A phenylalanine on a helix, with an aspartate beside it and a methionine one turn away, marked the binding site on this phage tail protein from Ralstonia. A 93-residue minibinder was modelled against it and altered one substitution at a time. All structures and binding effects were computed predictions, and experiments might show something different.

Target sequence: MTTFYRDADIPAMLADFGVPVAFDGITDQKGIVDYVDSVTLKENGIAGVVNKAITVQLQTSAFPSLVANNAIQKRIVVDGVTYTVRDRLQQTDGAMTHLLCTN

Starting binder: SPLRYANVTVLPVREGGTVTSVLNVRQRDGDEKVKFRIRVTRRDGRVTITLEIESREASEDLVRSITVRLEPDDTLVITVRGNVLRVPTGLNQ

Here is the predicted structure of the unmutated complex.
């Protein structure tokens, strides 16, 4: 079990920890955003370290690109800053998608 | 369960690296909601884990209930209020 919540808890989690985000042309949703200092990314099979990234948790059903698993390289705006989606993290379940983003 | 929910985002950590993962907790009783940062360093085959409180309102009972370890298969195991979360961390290929 990679998390301890039910689908019914998602609105409360977004209210408790979420901030406004704009993604996939949709602007009325929240995401749980956390700023991180360094991350490891795989590009062309080669791992590298990137500094200054965010993680974003989004309700999957609210965004067509997440339902279609087609979010990589798309842009997300958080607090007026535009980030690019680099990876979908292993914690993604069907209800919540976890993205790693850089700018 | 004394938790309403626990939500986690875990970042992969490679040898020689340090990463921070995030644990968000809402307790069922009261209105306590707390964010923790889990700092994991991997060096010389050793793993160091530090838990930091980001929220100012964490109770001592909640904090004392949290344990974190990294298993040899790179699963991060988080226990909070008796609930066990097992999270793959990713990049140990």
């Amino acid at each position: 079990m990679t998390t301890f919540y039910r689908d019914a808890d998602i609105p409360a989690m977004l209210a408790d920890f979420g901030v406004p985000v704009a993604f996939d042309g949709i602007t009325d949703q929240k995401g749980i955003v956390d700023y991180v200092d360094s991350v490891t990314l795989k590009e062309n099979g080669i791992a590298g370290v990137v500094n200054k990234a965010i993680t974003v948790q989004l309700q999957t059903s609210a965004f067509p690109s997440l339902v279609a698993n087609n979010a990589i390289q798309k842009r997300i705006v958080v607090d007026g800053v535009t980030y690019t989606v680099r990876d979908r993290l292993q914690q993604t379940d069907g209800a919540m998608t976890h993205l790693l983003c850089t700018n | 369960s004394p938790l309403r929910y626990a939500n986690v985002t875990v970042l992969p950590v490679r040898e020689g690296g340090t990463v921070t993962s995030v644990l968000n907790v809402r307790q069922r009783d009261g209105d306590e909601k707390v964010k923790f940062r889990i700092r994991v360093t991997r060096r010389d085959g050793r793993v160091t884990i530090t838990l930091e409180i980001e929220s100012r309102e964490a109770s001592e009972d909640l904090v004392r209930s949290i344990t974190v370890r990294l298993e040899p298969d790179d699963t991060l195991v988080i226990t909070v209020r008796g609930n066990v979360l097992r999270v793959p961390t990713g990049l140990n290929q």

At the start, the binder's first strand paired with the backbone of target Phe4 and laid a tyrosine against the helix bearing that phenylalanine, Phe17. Basic side chains from the binder's second and third strands met target Asp16 and Asp34.

With Arg86Val in place, predicted binding fell sharply. Arg86, on the binder's seventh strand, had shared a backbone hydrogen bond with target Met1, and the mutant could not be placed reliably on the target. Valine has the same backbone groups, so that contact alone did not explain the loss.

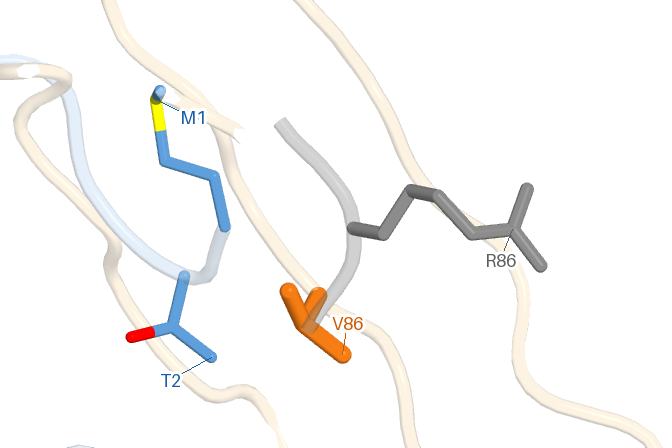
Arg86Val laid onto the earlier pose near target Met1 and Thr2, with the old side chain gray, the new one orange and target residues blue. Dashes in these pictures mark polar contacts in a single prediction; the text follows the consensus of the predictions, so the two can differ.

The Gln93Asn mutant roughly matched the starting design in predicted affinity. Neither amide made a lasting contact with the target from the binder's terminal loop, so shortening the side chain probably mattered little. Gln93 stayed.

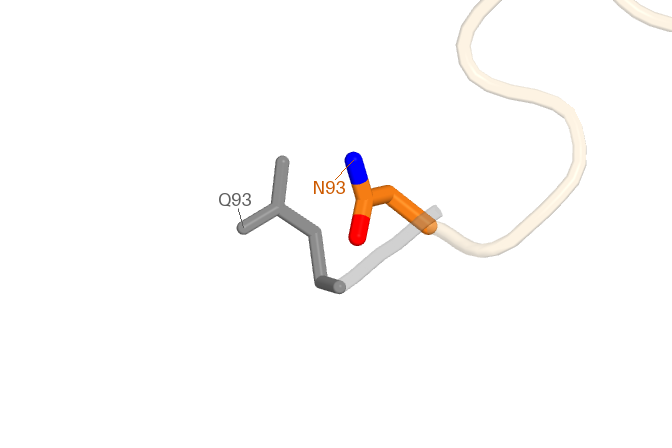
Gln93Asn, with the old binder laid onto the new pose and no target residue near enough to draw.

Modelled binding, given Ala6Glu, dropped steeply. Ala6, on the binder's first strand, had rested against target Phe4 and made hydrogen bonds through its backbone to target Thr3 and Phe4. With glutamate, no dependable binding arrangement emerged. A longer, charged side chain probably could not fit where the chains lay so close.

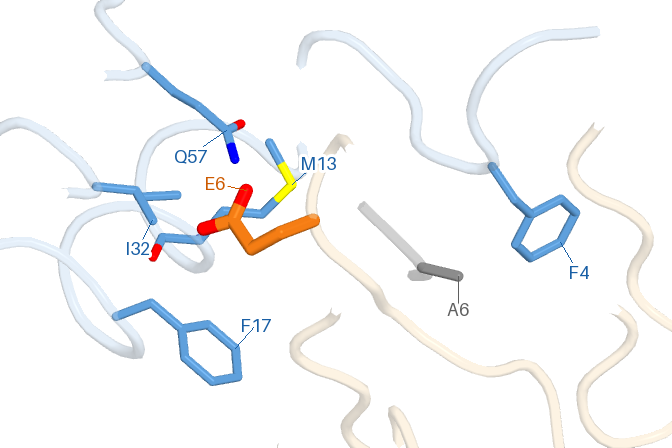
Ala6Glu laid onto the earlier pose among target Phe4, Met13, Phe17, Ile32 and Gln57.

With Gln27Leu in place, predicted binding rose. Neither residue at this second-strand position held a steady contact with the target, but the binder shifted. Its Val10 gained packing against target Met1, while its Leu11 left target Val36 and its Asn83 left target Phe4. The benefit seemed indirect, perhaps arising within the binder's own fold. This mutant became the best design so far, and Leu27 was carried forward.

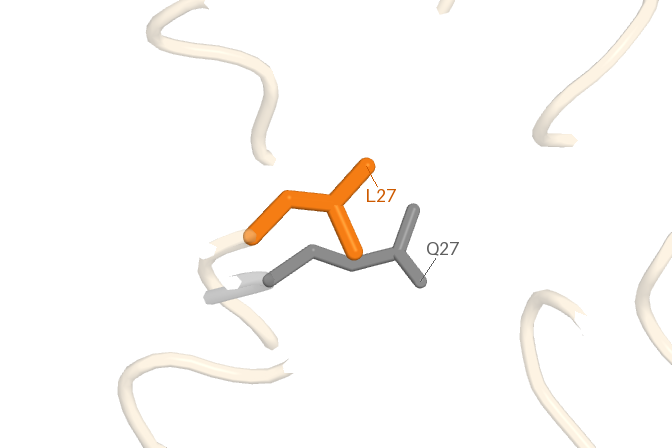
Gln27Leu, with no target residue close enough to draw.

The Pro88Ser mutant had much lower predicted affinity than the best design so far. Pro88, on the binder's seventh strand, had only grazed target Thr2, yet with serine the complex had no reliable arrangement. Proline restricts the backbone, so its value may have lain in holding the local shape.

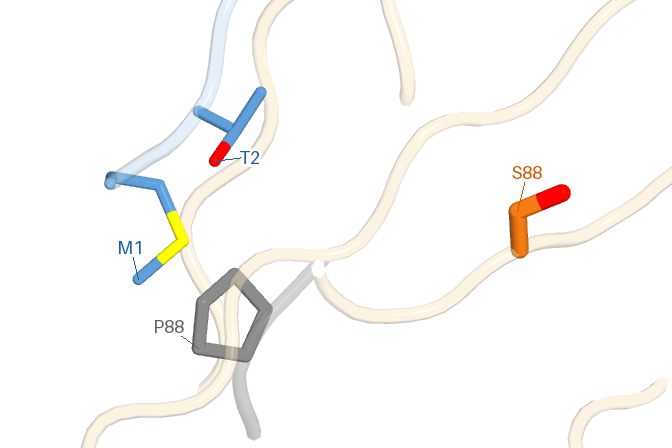
Pro88Ser laid onto the earlier pose beside target Met1 and Thr2.

Computed binding, given Arg26Glu, dropped heavily. Arg26, on the binder's second strand, had formed a salt bridge with target Asp16. In a shifted pose, the glutamate lay against target Phe17 and Ile32, close to the like charge of target Asp34. Binder Arg28 took over the bridge to Asp16, but binder Val10 lost its hydrogen bond to target Gln91. Repulsion from this acidic surface was a likely cause.

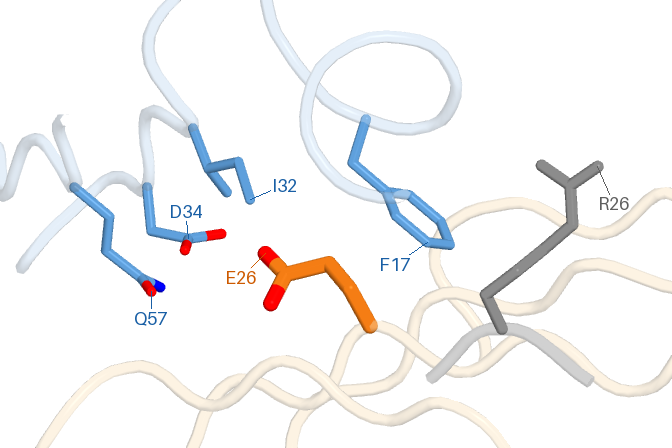
Arg26Glu near target Phe17, Ile32, Asp34 and Gln57, with the old binder laid onto the new pose.

With Arg37Tyr in place, predicted binding stayed about level. The third-strand arginine had donated a hydrogen bond to the backbone of target Tyr35, whereas tyrosine only brushed target Asp34. A close approach between the negative charges of binder Glu54 and target Asp34 also disappeared, possibly offsetting the lost bond. Arg37 was retained.

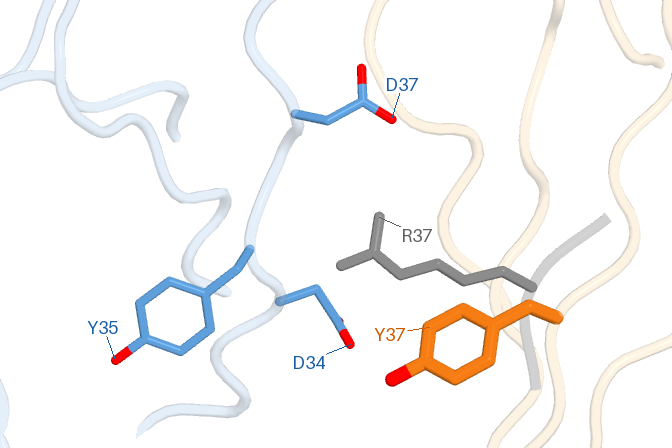
Arg37Tyr beside target Asp34, Tyr35 and Asp37.

The Val8Thr mutant decreased in predicted affinity relative to the best design so far. The first-strand valine had lightly touched target Met1, Thr2 and His98, and threonine made similarly faint contacts with target Thr2, Gln57, Gln91 and His98. Binder Leu3 gained packing on target Phe4, while binder Val10 left target Met1. Exchanging a methyl for a hydroxyl may have put a polar group where it lacked a good partner.

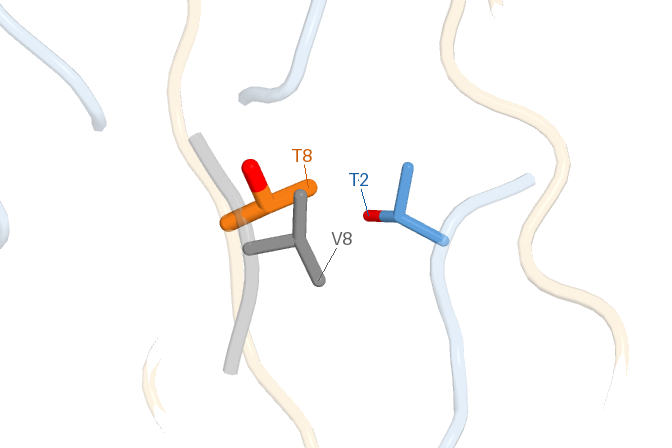
Val8Thr beside target Thr2.

Modelled binding, given Pro88Leu, dropped sharply. Leucine traded the proline's glancing contact with target Thr2 for one with target Gln91, and the binder moved. Its Ala6 lost backbone pairing with target Phe4, and its Tyr5 parted from the target's own Tyr5. A nonpolar replacement had thus failed as serine had, again suggesting a role for proline's geometry.

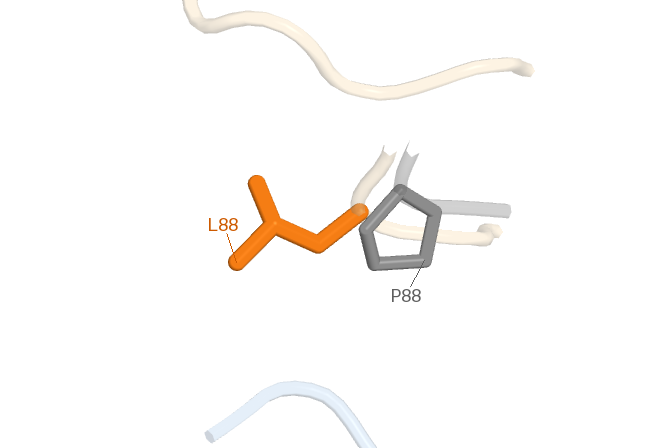
Pro88Leu, with the old binder laid onto the new pose and no target residue within drawing range.

With Arg4Lys in place, computed binding was essentially unchanged. Both side chains only skimmed target Asp9 from the binder's first strand, and both carried a positive charge, which probably made them interchangeable here. Arg4 stayed.

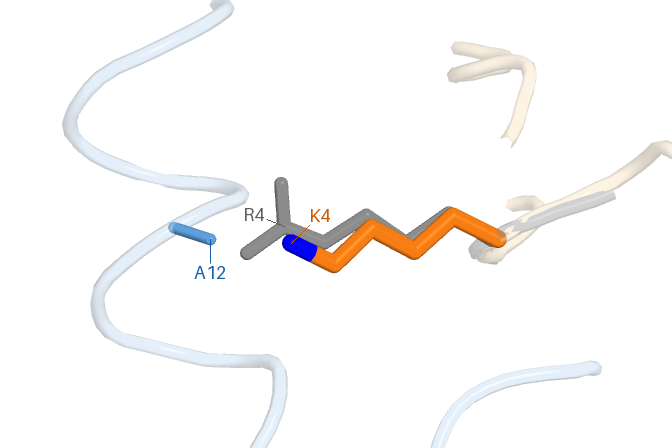
Arg4Lys near target Ala12.

The Gly17Ala mutant fell far below the best design so far in predicted affinity. The glycine, in a binder loop, had just reached target Glu43, and alanine just reached target Asn44. Farther away, binder Lys33 lost a hydrogen bond to the backbone of target Asp16. The faint local contacts explained little, though the loop may have needed a backbone conformation that glycine adopts more easily.

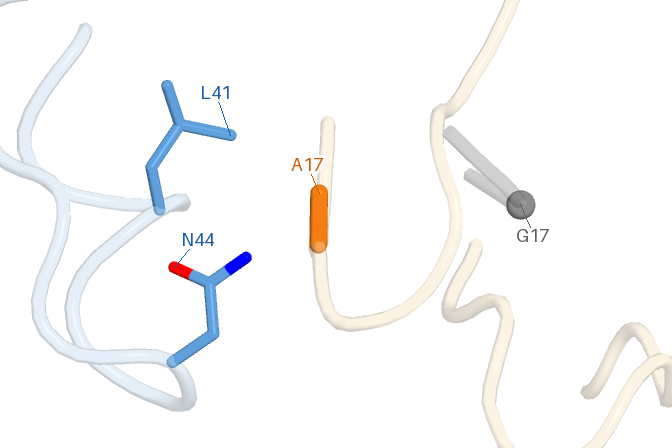
Gly17Ala near target Leu41 and Asn44, with the old binder laid onto the new pose.

Predicted binding, given Tyr5Phe, dropped steeply. The binder's first-strand tyrosine had nestled among target Tyr5, Asp9, Ala12, Met13 and Phe17 while hydrogen bonding to target Asp16. Phenylalanine kept all those neighbors but could only lean against Asp16. Because the substitution removed just the hydroxyl, its hydrogen bond appeared to be important.

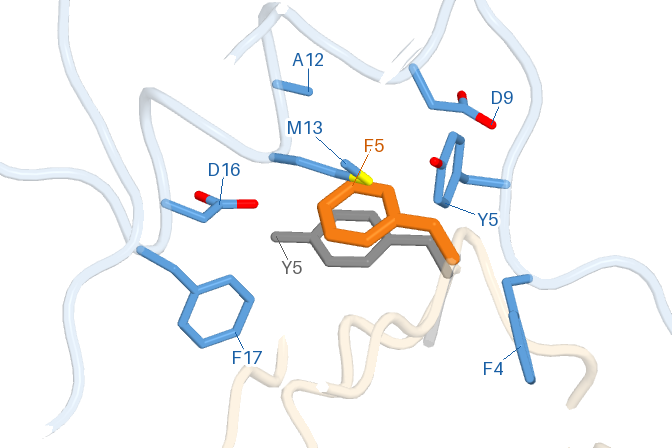
Tyr5Phe among target Phe4, Tyr5, Asp9, Ala12, Met13, Asp16 and Phe17.

With Tyr5Met in place, modelled binding also fell a long way. Methionine lay against target Asp7, Ala12, Met13, Asp16 and Phe17, but gave up the packing on target Tyr5 and Asp9 and the hydrogen bond to Asp16. Binder Ala6 also lost its backbone bond to target Phe4. Nonpolar bulk, whether rigid or flexible, seemed insufficient without the hydroxyl.

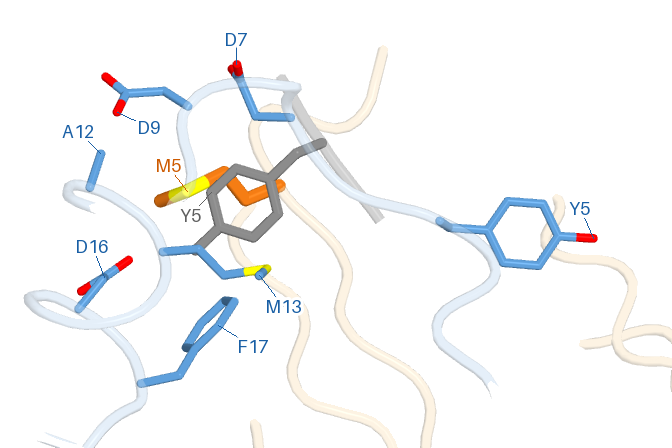
Tyr5Met among target Tyr5, Asp7, Asp9, Ala12, Met13, Asp16 and Phe17.

The Pro88Thr mutant showed a large decrease in computed affinity from the best design so far. The light touch on target Thr2 vanished and the pose changed. The backbone of binder Val8 found hydrogen bonds to target Tyr5 and Gln57, but binder Ala6 lost its pairing with target Phe4, and binder Tyr5 again left target Tyr5. Serine, leucine and threonine all lack proline's ring, which may have helped position the first strand indirectly.

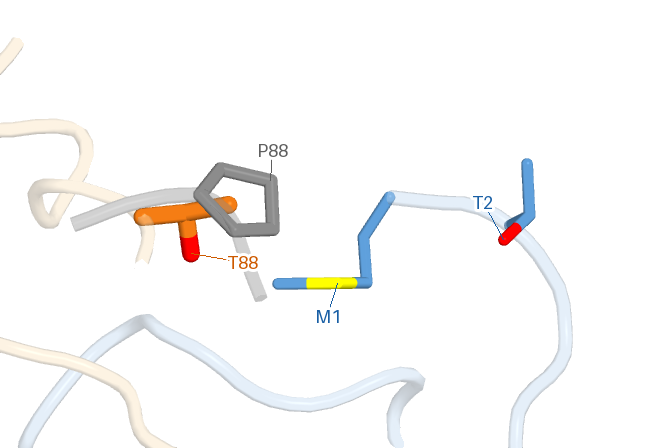
Pro88Thr near target Met1 and Thr2.

Predicted binding, given Val13Arg, rose. Valine, toward the end of the binder's first strand, had scarcely reached target Asn44. The longer arginine hydrogen bonded to both the backbone and the side chain of target Ser38, plausibly securing that end of the strand. The binder also resettled, with its Arg26 now against target Phe17 and Ile32 and its Asn24 moving from target Phe17 to Asp34, so the new bonds may not have supplied the whole gain. Arg13 joined Leu27 in the best design so far.

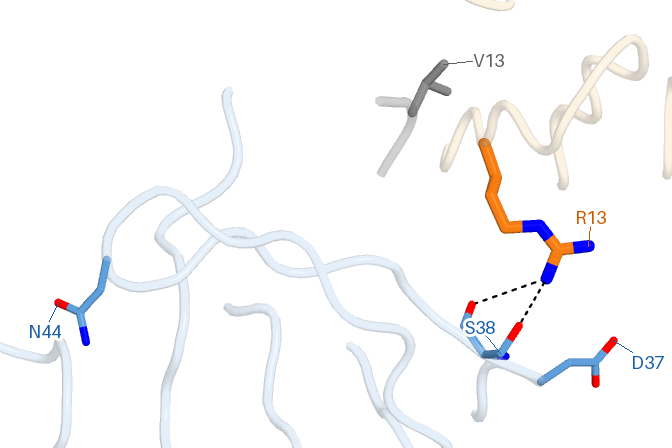
Val13Arg beside target Asp37, Ser38 and Asn44.

With Lys33Glu in place, predicted binding fell sharply. The lysine, on the binder's third strand, had lain across target Asp16 and Phe17. Glutamate kept the Phe17 contact but brought a negative charge close to Asp16. The pose shifted, binder Arg4 lost its salt bridge to target Asp9, and binder Arg28 no longer packed against Asp16. As at binder position 26, charge repulsion was the likely explanation, and Lys33 stayed.

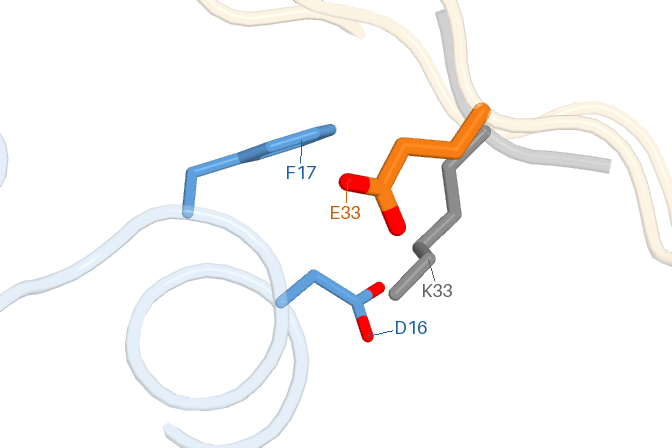
Lys33Glu beside target Asp16 and Phe17.

The best design overall was Gln27Leu+Val13Arg, which had a confidently modelled interface and was predicted to bind far better than the starting design.

Final binder: SPLRYANVTVLPRREGGTVTSVLNVRLRDGDEKVKFRIRVTRRDGRVTITLEIESREASEDLVRSITVRLEPDDTLVITVRGNVLRVPTGLNQ

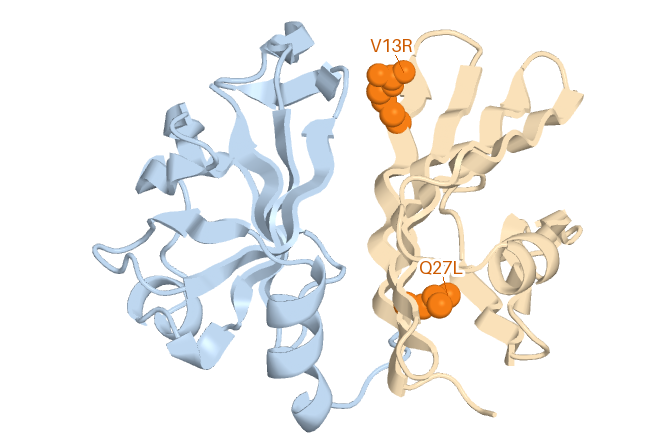
The whole final complex, with the target pale blue, the binder pale orange and the side chains from Gln27Leu+Val13Arg as orange spheres.

The predictions favored a binder whose first strand carried much of the interface. That meant tyrosine at position 5, with its ring against target Met13 and Phe17 and its hydroxyl on target Asp16, a small alanine at 6 paired with target Phe4, and nonpolar valine at 8. Arginine at 13 extended the strand's contacts to target Ser38.

Opposite the target's acidic residues, the predictions favored positive charge. In the final model, binder Arg26 and Lys35 bridged to target Asp34, binder Arg28 and Lys33 met target Asp16, and binder Arg4 bridged to target Asp9. Away from the main contacts, leucine at binder position 27, glycine at 17 and proline at 88 were preferred, probably for their effects on shape, while positions 4, 37 and 93 tolerated the substitutions tried. The changes predicted to weaken binding, and so best avoided, were glutamate at 6, 26 or 33, threonine at 8, valine at 86, loss of the hydroxyl at 5, and replacement of Gly17 or Pro88.